# Side-chain changes in a minibinder against a Flexistipes alpha/beta hydrolase

The starting design was a 92-residue minibinder modelled with its third and fourth helices lying against an alpha/beta hydrolase from Flexistipes.

Target sequence: MQKLIFLNDWFFNEKLLYDSFEPLTNRFDVEISKSSDLLNIGENAIIAGWGSGCLDILEAMNKNDLNNIKILISPYLDYDYFVYNRSDKSGEFEATYRKKTGILEDEYIDPDRDVNKNRGRVVYPDKNRWFKNTYVFIGDSDRLVPFKYHLYFAEMYNGCSFHLIENAGFSPFYKSGDFLDILEANTPL

Starting binder sequence: MKPRSITAFFRAMLRQFKRLVKSGSSKEDAEKLIEKYSEAYKEIKDDSDDEFDRLFKQIVLFLKAFIRNDDVDDELIDLLIKMLEKNIDRIE

The predicted pose of the binder on its target:
């Protein structure tokens, strides 16, 4: 069974992704983690990332001609800006982050989350590379990563396609009845 | 209609939308333009080619999302059109 490696956002546990992507588990060996050594996963694996999970993918594809199917969901490129700098008050940045994602159920929050793991990480797509088999999905109502943020950086994603999900926020797959259909129609899955 | 004619239609839609935004037109006028092109697309589309239909739907979604953005400026419209033209180029 083909492997699907899913790099999760730092704030959320794997239950959210398993609940959202359950229909794909009959077709793919789905592995969810916060980080992965993408250089050793094999050429056939599908690589997906969400939010801060996209940082490992961006870093790997900047360093190598990574031919794997790559799916970037709501990527942001500057960890500290989106995690620490979005609150007016020190110490409230996790509450601000959670609020802006719109995912409020306690069962989806990772009790063992490590907010400091990615501290200081900034990964811009290398504008001198062509990114094969790379697909970006964003929500039209994302409060965490604004629509215009993606527009400002889109031209650095050479070879990538951008796909907008209607009535979706930071997690286009969360409570979305048609995200998986849109994903399959617009990627070689 | 031939694929080259359909992509020319998409590019014309983007040009007219950009012109309308830069002229300072209302959000209502921009929505009317989208509806005008959506109706016109029904006349030219090839029912057997789902890829053009998916691209058109994406163009419409992006233009509608742009209209709802409260801090629209002239630079932002140029970036949006550039991104959408890349998608049109890929289908050709």
């Amino acid at each position: 069974m083909q492997k699907l490696i899913f790099l999760n956002d730092w704030f959320f546990n794997e239950k959210l992704l398993y609940d959202s992507f359950e229909p794909l588990t009959n077709r793919f060996d789905v592995e969810i983690s916060k980080s992965s050594d993408l250089l050793n996963i094999g050429e056939n694996a599908i690589i997906a990332g969400w939010g801060s999970g996209c940082l490992d993918i961006l870093e790997a594809m900047n360093k190598n001609d990574l031919n794997n199917i790559k799916i970037l969901i709501s990527p942001y490129l500057d960890y500290d800006y989106f995690v620490y700098n979005r609150s007016d008050k020190s110490g409230e940045f996790e509450a601000t982050y959670r609020k802006k994602t719109g995912i409020l159920e306690d069962e989806y929050i990772d009790p063992d989350r490590d907010v400091n793991k990615n501290r200081g990480r900034v990964v811009y797509p290398d504008k001198n590379r062509w990114f094969k088999n790379t697909y970006v999905f964003i929500g039209d109502s994302d409060r965490l990563v604004p629509f215009k943020y993606h527009l400002y950086f889109a031209e650095m994603y050479n070879g990538c396609s951008f796909h907008l999900i209607e009535n979706a926020g930071f997690s286009p797959f969360y409570k979305s009845g048609d995200f998986l259909d849109i994903l399959e129609a617009n990627t070689p899955l | 209609m031939k694929p080259r004619s359909i992509t020319a239609f998409f590019r014309a839609m983007l040009r007219q939308f950009k012109r309308l935004v830069k002229s300072g037109s209302s959000k209502e006028d921009a929505e009317k333009l989208i509806e005008k092109y959506s109706e016109a697309y029904k006349e030219i589309k090839d029912d057997s080619d789902d890829e053009f239909d998916r691209l058109f739907k994406q163009i419409v979604l992006f233009l509608k999302a742009f209209i709802r953005n409260d801090d629209v400026d002239d630079e932002l419209i140029d970036l949006l059109i550039k991104m959408l033209e890349k998608n049109i180029d890929r289908i050709e």

Helix 3 of the binder covered target F147, on a helix, and F162 to L164, on a neighbouring strand. Helix 4 ran along target K148, L151, Y152 and E155 and reached the loop at G159. All structures and binding effects described here came from computation rather than measurement. Each variant was compared with the baseline, the best design up to that point.

## Q58H/L80T

Binder Q58, in helix 3, lay against target H163 and hydrogen-bonded to the backbone of L164, while binder L80, in helix 4, touched target L151. Q58H/L80T appeared highly detrimental to predicted binding. The variant could not be placed reliably on the target. Histidine may have missed the backbone bond, or the small, polar threonine may have covered L151 poorly.

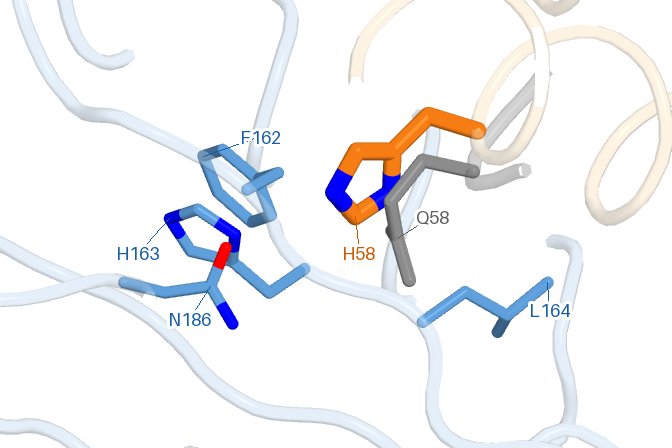
Q58H near target F162, H163, L164 and N186, with the old side chain in gray, the new one in orange and target residues in blue. Only one of the repeated predictions is pictured each time, with dashes for its possible hydrogen bonds; the discussion ignores those that don't recur across predictions.

## A65I/R90K

Binder A65, in helix 3, rested on target F147, and binder R90, in helix 4, hydrogen-bonded to the backbone of target G159. The prediction flagged A65I/R90K for a large possible loss of affinity. No dependable pose emerged. Branched isoleucine could have crowded F147, and lysine lacks the guanidinium group with which arginine engages backbone oxygens.

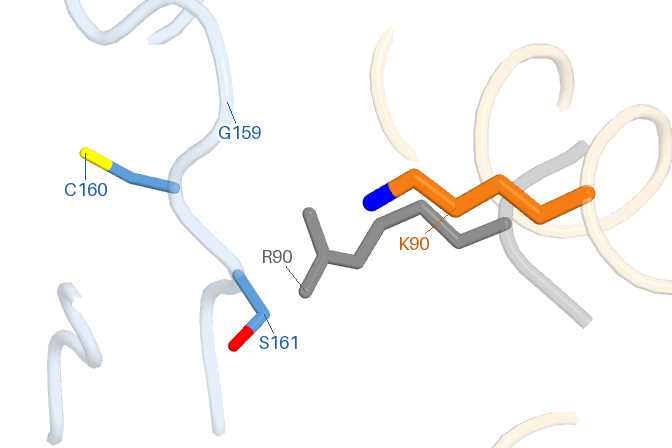
R90K beside target G159, C160 and S161, with the variant laid onto the earlier pose.

## R54T/L61W

In helix 3, binder R54 grazed target A185 and N186, and binder L61 packed against target E166. The R54T/L61W variant's predicted affinity sank far below the baseline's. The binder took a different pose, with T54 on target W130 and W61 among I138, F147, L151, A154 and F162. Tryptophan may have claimed this hydrophobic patch at the expense of the original arrangement.

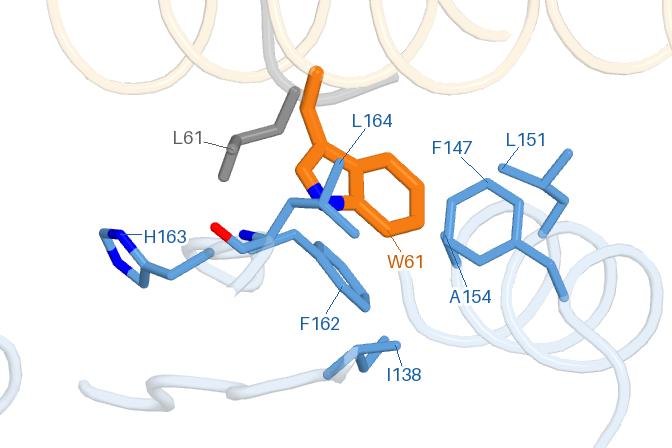
L61W among target I138, F147, L151, A154 and F162 to L164, with the old binder laid onto the new pose.

## Q58I/E75W

Binder Q58 bonded to the backbone of target L164, whereas binder E75, in helix 4, only brushed target Y152. Seemingly, the Q58I/E75W variant's modelled affinity was much lower than the baseline's. Its position on the target was unresolved. An isoleucine side chain cannot hydrogen-bond, so this result and the earlier histidine one suggested a need for glutamine, although both involved a second change.

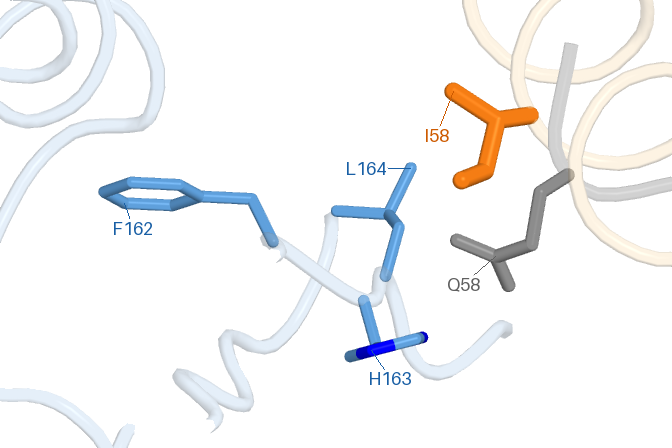
Q58I beside target F162, H163 and L164, with the variant superposed on the earlier pose.

## A65R/L80V

Binder A65 and L80 made nonpolar contacts with target F147 and L151, respectively. In this binder, A65R/L80V sharply reduced predicted binding. No trustworthy pose was found. Arginine put a long, charged group beside an aromatic ring, and valine shortened the reach toward L151; either could have been responsible.

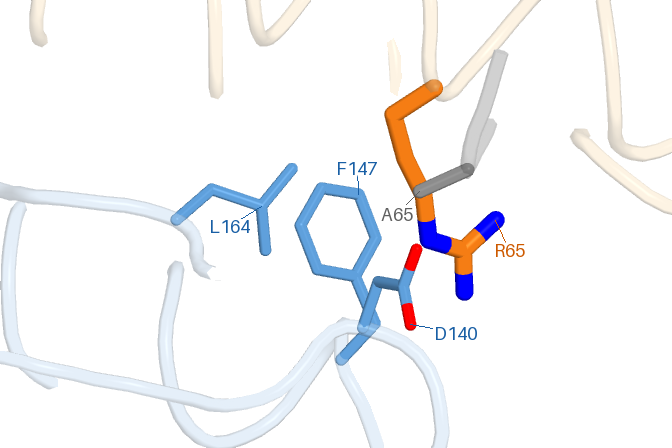
A65R with target D140, F147 and L164.

## L61R/A65K

Binder L61 and A65, a helical turn apart, touched target E166 and F147. Were L61R/A65K adopted, the baseline would be expected to remain by far the better binder. The variant had no well-defined pose. Nearby target D140 and E166 might seem to invite positive charges, but any attraction was perhaps outweighed by disturbed nonpolar packing.

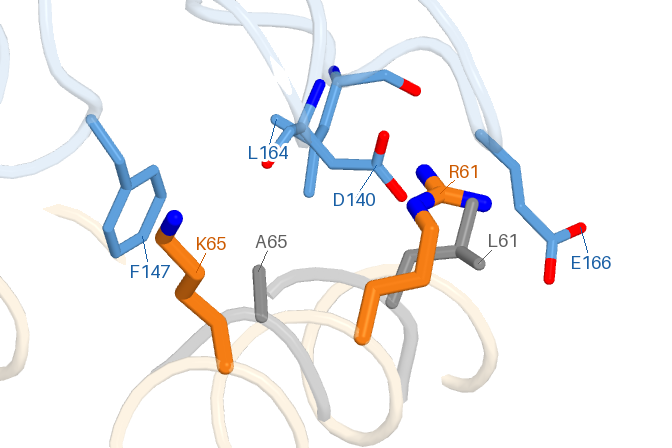
L61R/A65K near target D140, F147, L164 and E166, with the variant laid onto the earlier pose.

## R68E/L76M

Binder R68, in helix 3, formed a salt bridge with target D140, and binder L76, in helix 4, sat against target K148, L151 and Y152. R68E/L76M appeared beneficial to predicted binding, and the variant became the baseline.

M76 kept the leucine's partners, while E68 made no lasting target contact. Binder F62 now reached target I138, and binder loop residues N69 and V72 settled on F147 and K148, although binder D71 lost its salt bridge to K148. Flexible methionine, or release from D140, may have allowed a closer fit. Neither salt bridge seemed essential.

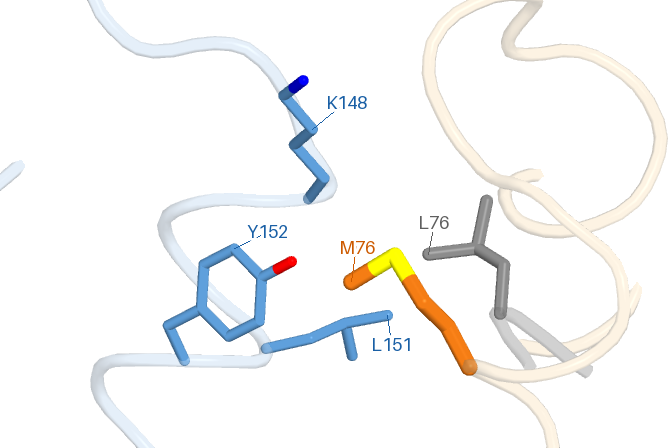
L76M against target K148, L151 and Y152.

## F62V/F66M

In helix 3, binder F62 lay among target I138, F147, F162 and L164, and binder F66 touched F147. F62V/F66M was flagged for a steep possible drop in computed affinity. The modelling gave no convincing pose. Valine probably could not fill the hydrophobic space that F62 had occupied, though losing the ring at 66 may also have mattered.

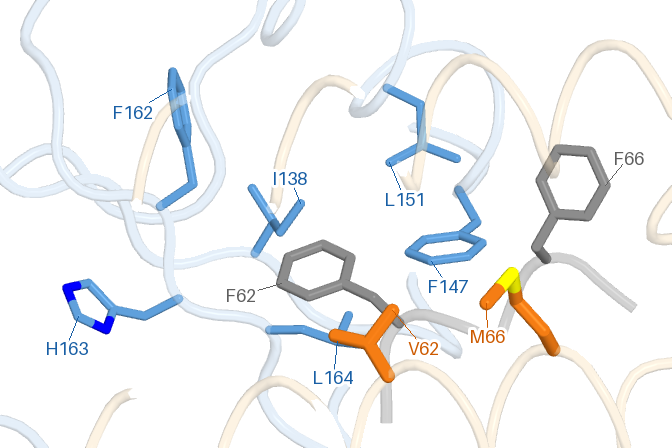
F62V/F66M beside target I138, F147, L151 and F162 to L164.

## K86N/N87E

In helix 4, binder K86 packed against and hydrogen-bonded to target N158, while binder N87 scarcely reached target F162. The K86N/N87E variant's predicted affinity rose above the baseline's, and it became the new baseline, retaining R68E/L76M.

N86 preserved a hydrogen bond to N158. E87 lay against target S161 and hydrogen-bonded both to it and to the backbone of F162. Binder F66 gained contact with target L151, and binder K82 lost its salt bridge to E155. The longer glutamate plausibly anchored helix 4 to the strand, but its contribution was not separated from that of N86.

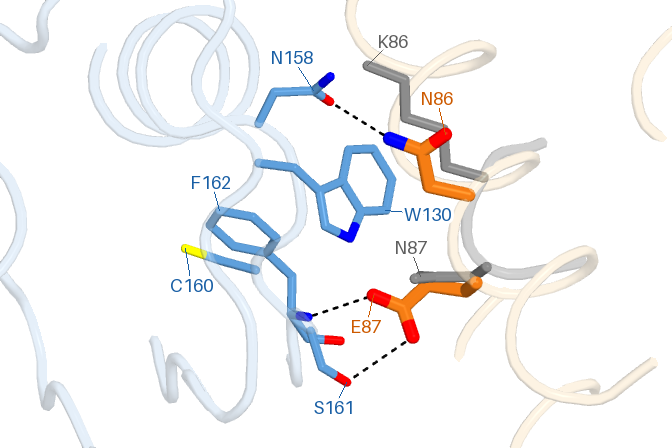
K86N/N87E with target W130, N158, C160, S161 and F162.

## A65Q/N69E

Binder A65 and loop residue N69 both rested on target F147. The A65Q/N69E variant's modelled affinity was seemingly about the same as the baseline's, and the changes were not kept. Q65 touched target D140, F147 and L164 and hydrogen-bonded to the D140 backbone, while E69 stayed on F147. Binder F66 lost contact with L151, perhaps offsetting these gains. Position 65 could therefore accommodate a longer, neutral side chain, at least alongside E69.

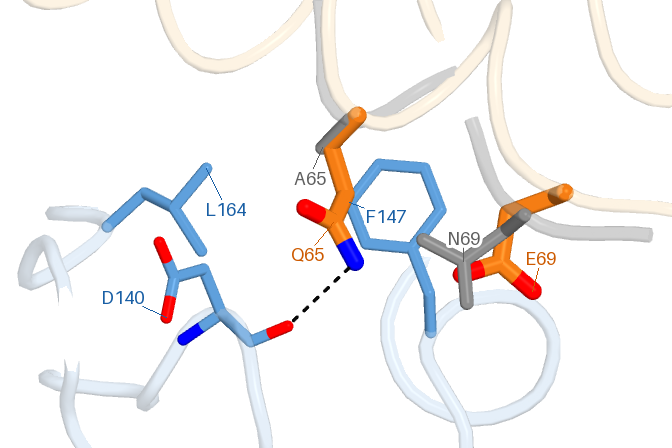
A65Q/N69E near target D140, F147 and L164.

## A65R/N86L

Binder A65 touched target F147, and binder N86 hydrogen-bonded to target N158. In this binder, A65R/N86L greatly reduced computed binding.

R65 packed on D140 and F147 and bonded to the D140 backbone, but L86 merely grazed W130 and N158. Binder D73 and E75 gained salt bridges to target K148, and binder R54 met N186. However, binder F62 lost target I138 and F162, and F66 lost L151. The peripheral gains apparently could not replace this central packing and the N158 bond.

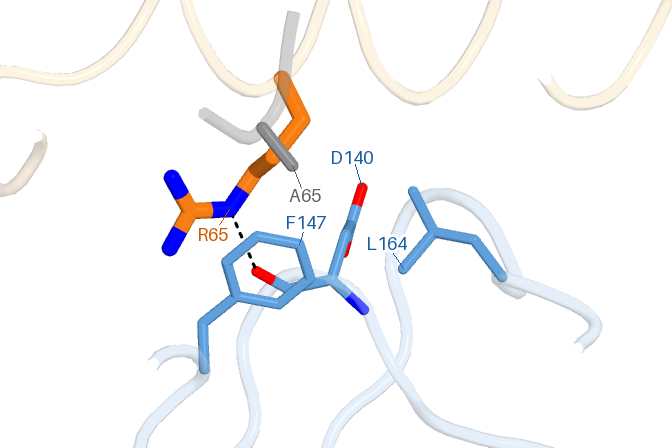
A65R beside target D140, F147 and L164.

## L80F/K82V

In helix 4, binder L80 packed against target L151, and binder K82 lightly touched target N158. Were L80F/K82V adopted, the baseline would be predicted to remain the better binder. F80 stayed on L151, and V82 had no persistent partner. Binder F62 gained target H163 and M83 gained L151, while L79 lost Y152. The larger ring may have shifted helix 4, but these contacts did not clearly explain the decline.

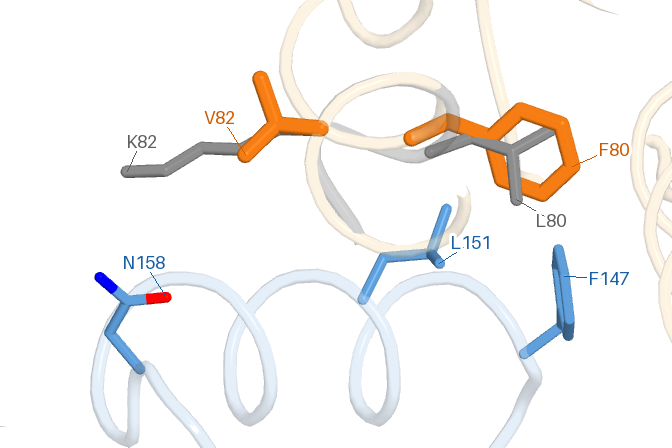
L80F/K82V with target F147, L151 and N158.

## M83E/R90Y

Binder M83, in helix 4, lay on target A154 and F162, and binder R90 touched S161 and bonded to the G159 backbone. M83E/R90Y appeared severely detrimental to modelled binding. The variant could not be positioned with confidence. Burying glutamate against nonpolar residues would probably be costly, and tyrosine may not have reproduced arginine's backbone bond.

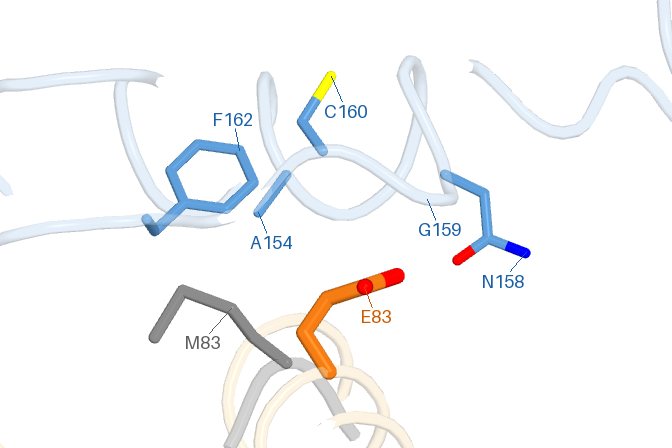
M83E near target A154, N158 to C160 and F162, with the variant laid onto the earlier pose.

## L61Y/L79Q

Binder L61 touched target E166, and binder L79, in helix 4, lay against target Y152 and E155. The prediction flagged L61Y/L79Q for a major possible loss of affinity. No reliable pose resulted. Like tryptophan and arginine, tyrosine may have been too large at 61, while glutamine offered Y152 a less hydrophobic partner.

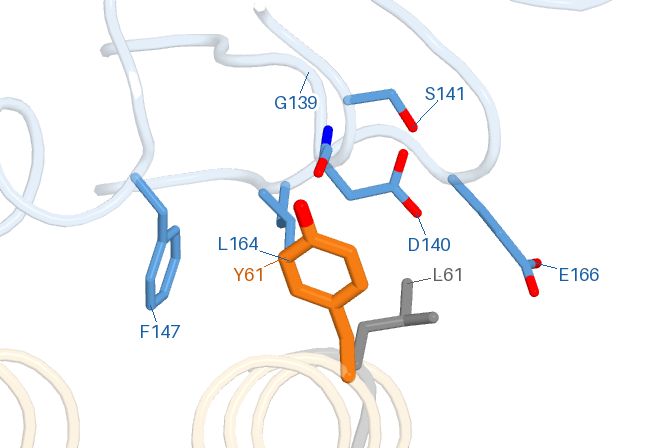
L61Y near target G139 to S141, F147, L164 and E166, with the variant superposed on the earlier pose.

## L80F/E87K

Binder L80 touched target L151, and binder E87 hydrogen-bonded to target S161 and the F162 backbone. The L80F/E87K variant's expected affinity fell far below the baseline's.

F80 contacted F147 as well as L151, and K87 bonded to the F162 backbone but not to S161. Binder F62 lost target I138, L79 lost Y152, and M83 lost F162. Because L80F had fared less badly alongside K82V, the charge reversal at 87 probably added to the loss.

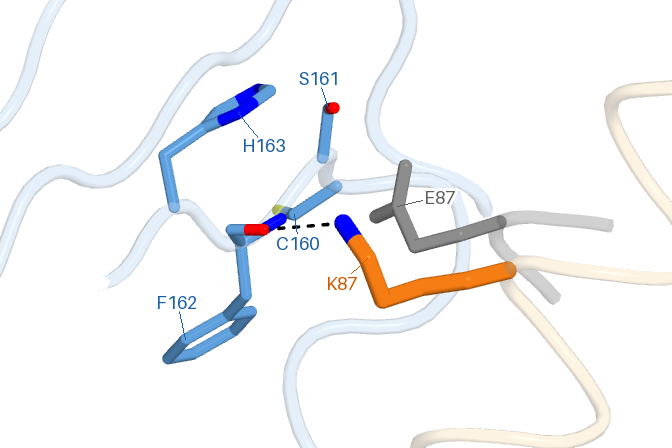
E87K beside target C160, S161, F162 and H163.

## F66V/L80M

Binder F66 and L80 converged on target L151 from helices 3 and 4. Seemingly, the F66V/L80M variant's predicted affinity was far lower than the baseline's. M80 remained on L151, but V66 touched F147 instead, and binder F62 lost target F162. Removing the ring at 66 may have loosened the hydrophobic cluster, although methionine could have shared the blame.

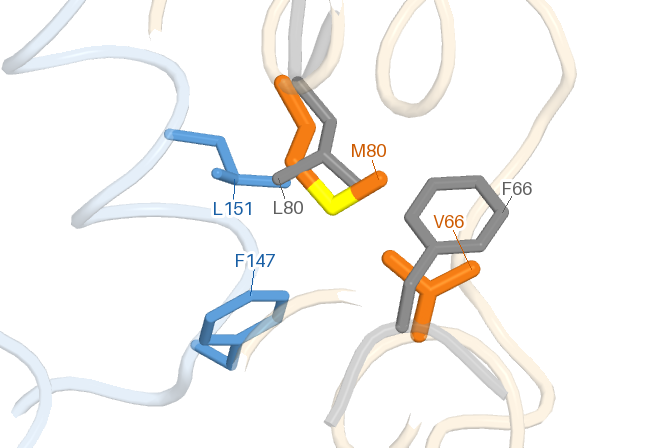
F66V/L80M with target F147 and L151.

## F66D/L79D

Binder F66 covered target L151, and binder L79 lay on target Y152 and E155. In this binder, F66D/L79D drastically reduced predicted binding. The variant had no credible pose. The aspartates probably stripped away hydrophobic packing, and D79 may also have been repelled by E155.

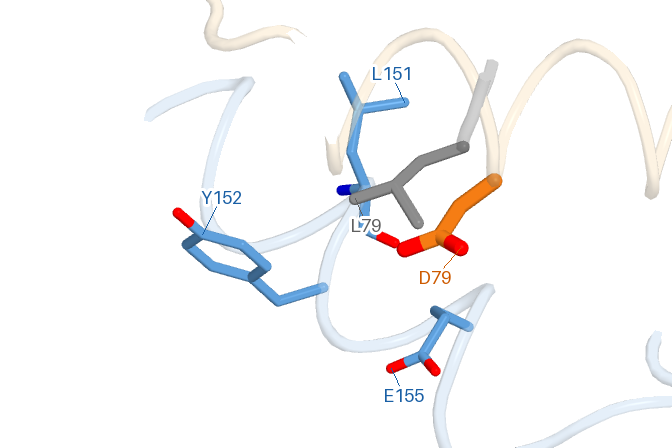
L79D near target L151, Y152 and E155, with the variant laid onto the earlier pose.

## The resulting design and the target's preferences

The best design overall carried R68E/L76M/K86N/N87E. It was predicted to bind far better than the starting design, with a confidently modelled interface.

Final binder sequence: MKPRSITAFFRAMLRQFKRLVKSGSSKEDAEKLIEKYSEAYKEIKDDSDDEFDRLFKQIVLFLKAFIENDDVDDEMIDLLIKMLENEIDRIE

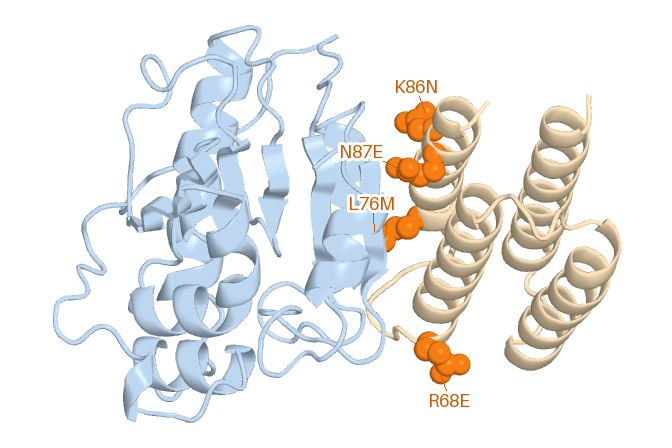
The final complex, with the target in pale blue, the binder in pale orange and side chains that differ from the start as orange spheres.

Because changes came in pairs, preferences at individual positions remained inferences. The predictions favoured a hydrophobic centre, with binder F62 against target I138, F147, F162 and L164, and binder F66 and L80 on L151. Along helix 4, they favoured methionine at 76 against K148, L151 and Y152, leucine at 79 against Y152 and E155, and methionine at 83 against A154 and F162.

Around this centre, they favoured hydrogen bonds from binder Q58 to the target L164 backbone, N86 to N158, E87 to S161 and the F162 backbone, and R90 to the G159 backbone. Leucine suited position 61, and alanine or glutamine suited 65, whereas the salt bridges to target D140, K148 and E155 seemed dispensable.

The predictions argued against smaller side chains at binder 62 and 66, bulkier ones at 61, isoleucine or positive charge at 65, and any tested replacement of L80. They also disfavoured polar or acidic groups at 79 and 83, and giving up the hydrogen bonds made from 58, 86, 87 and 90.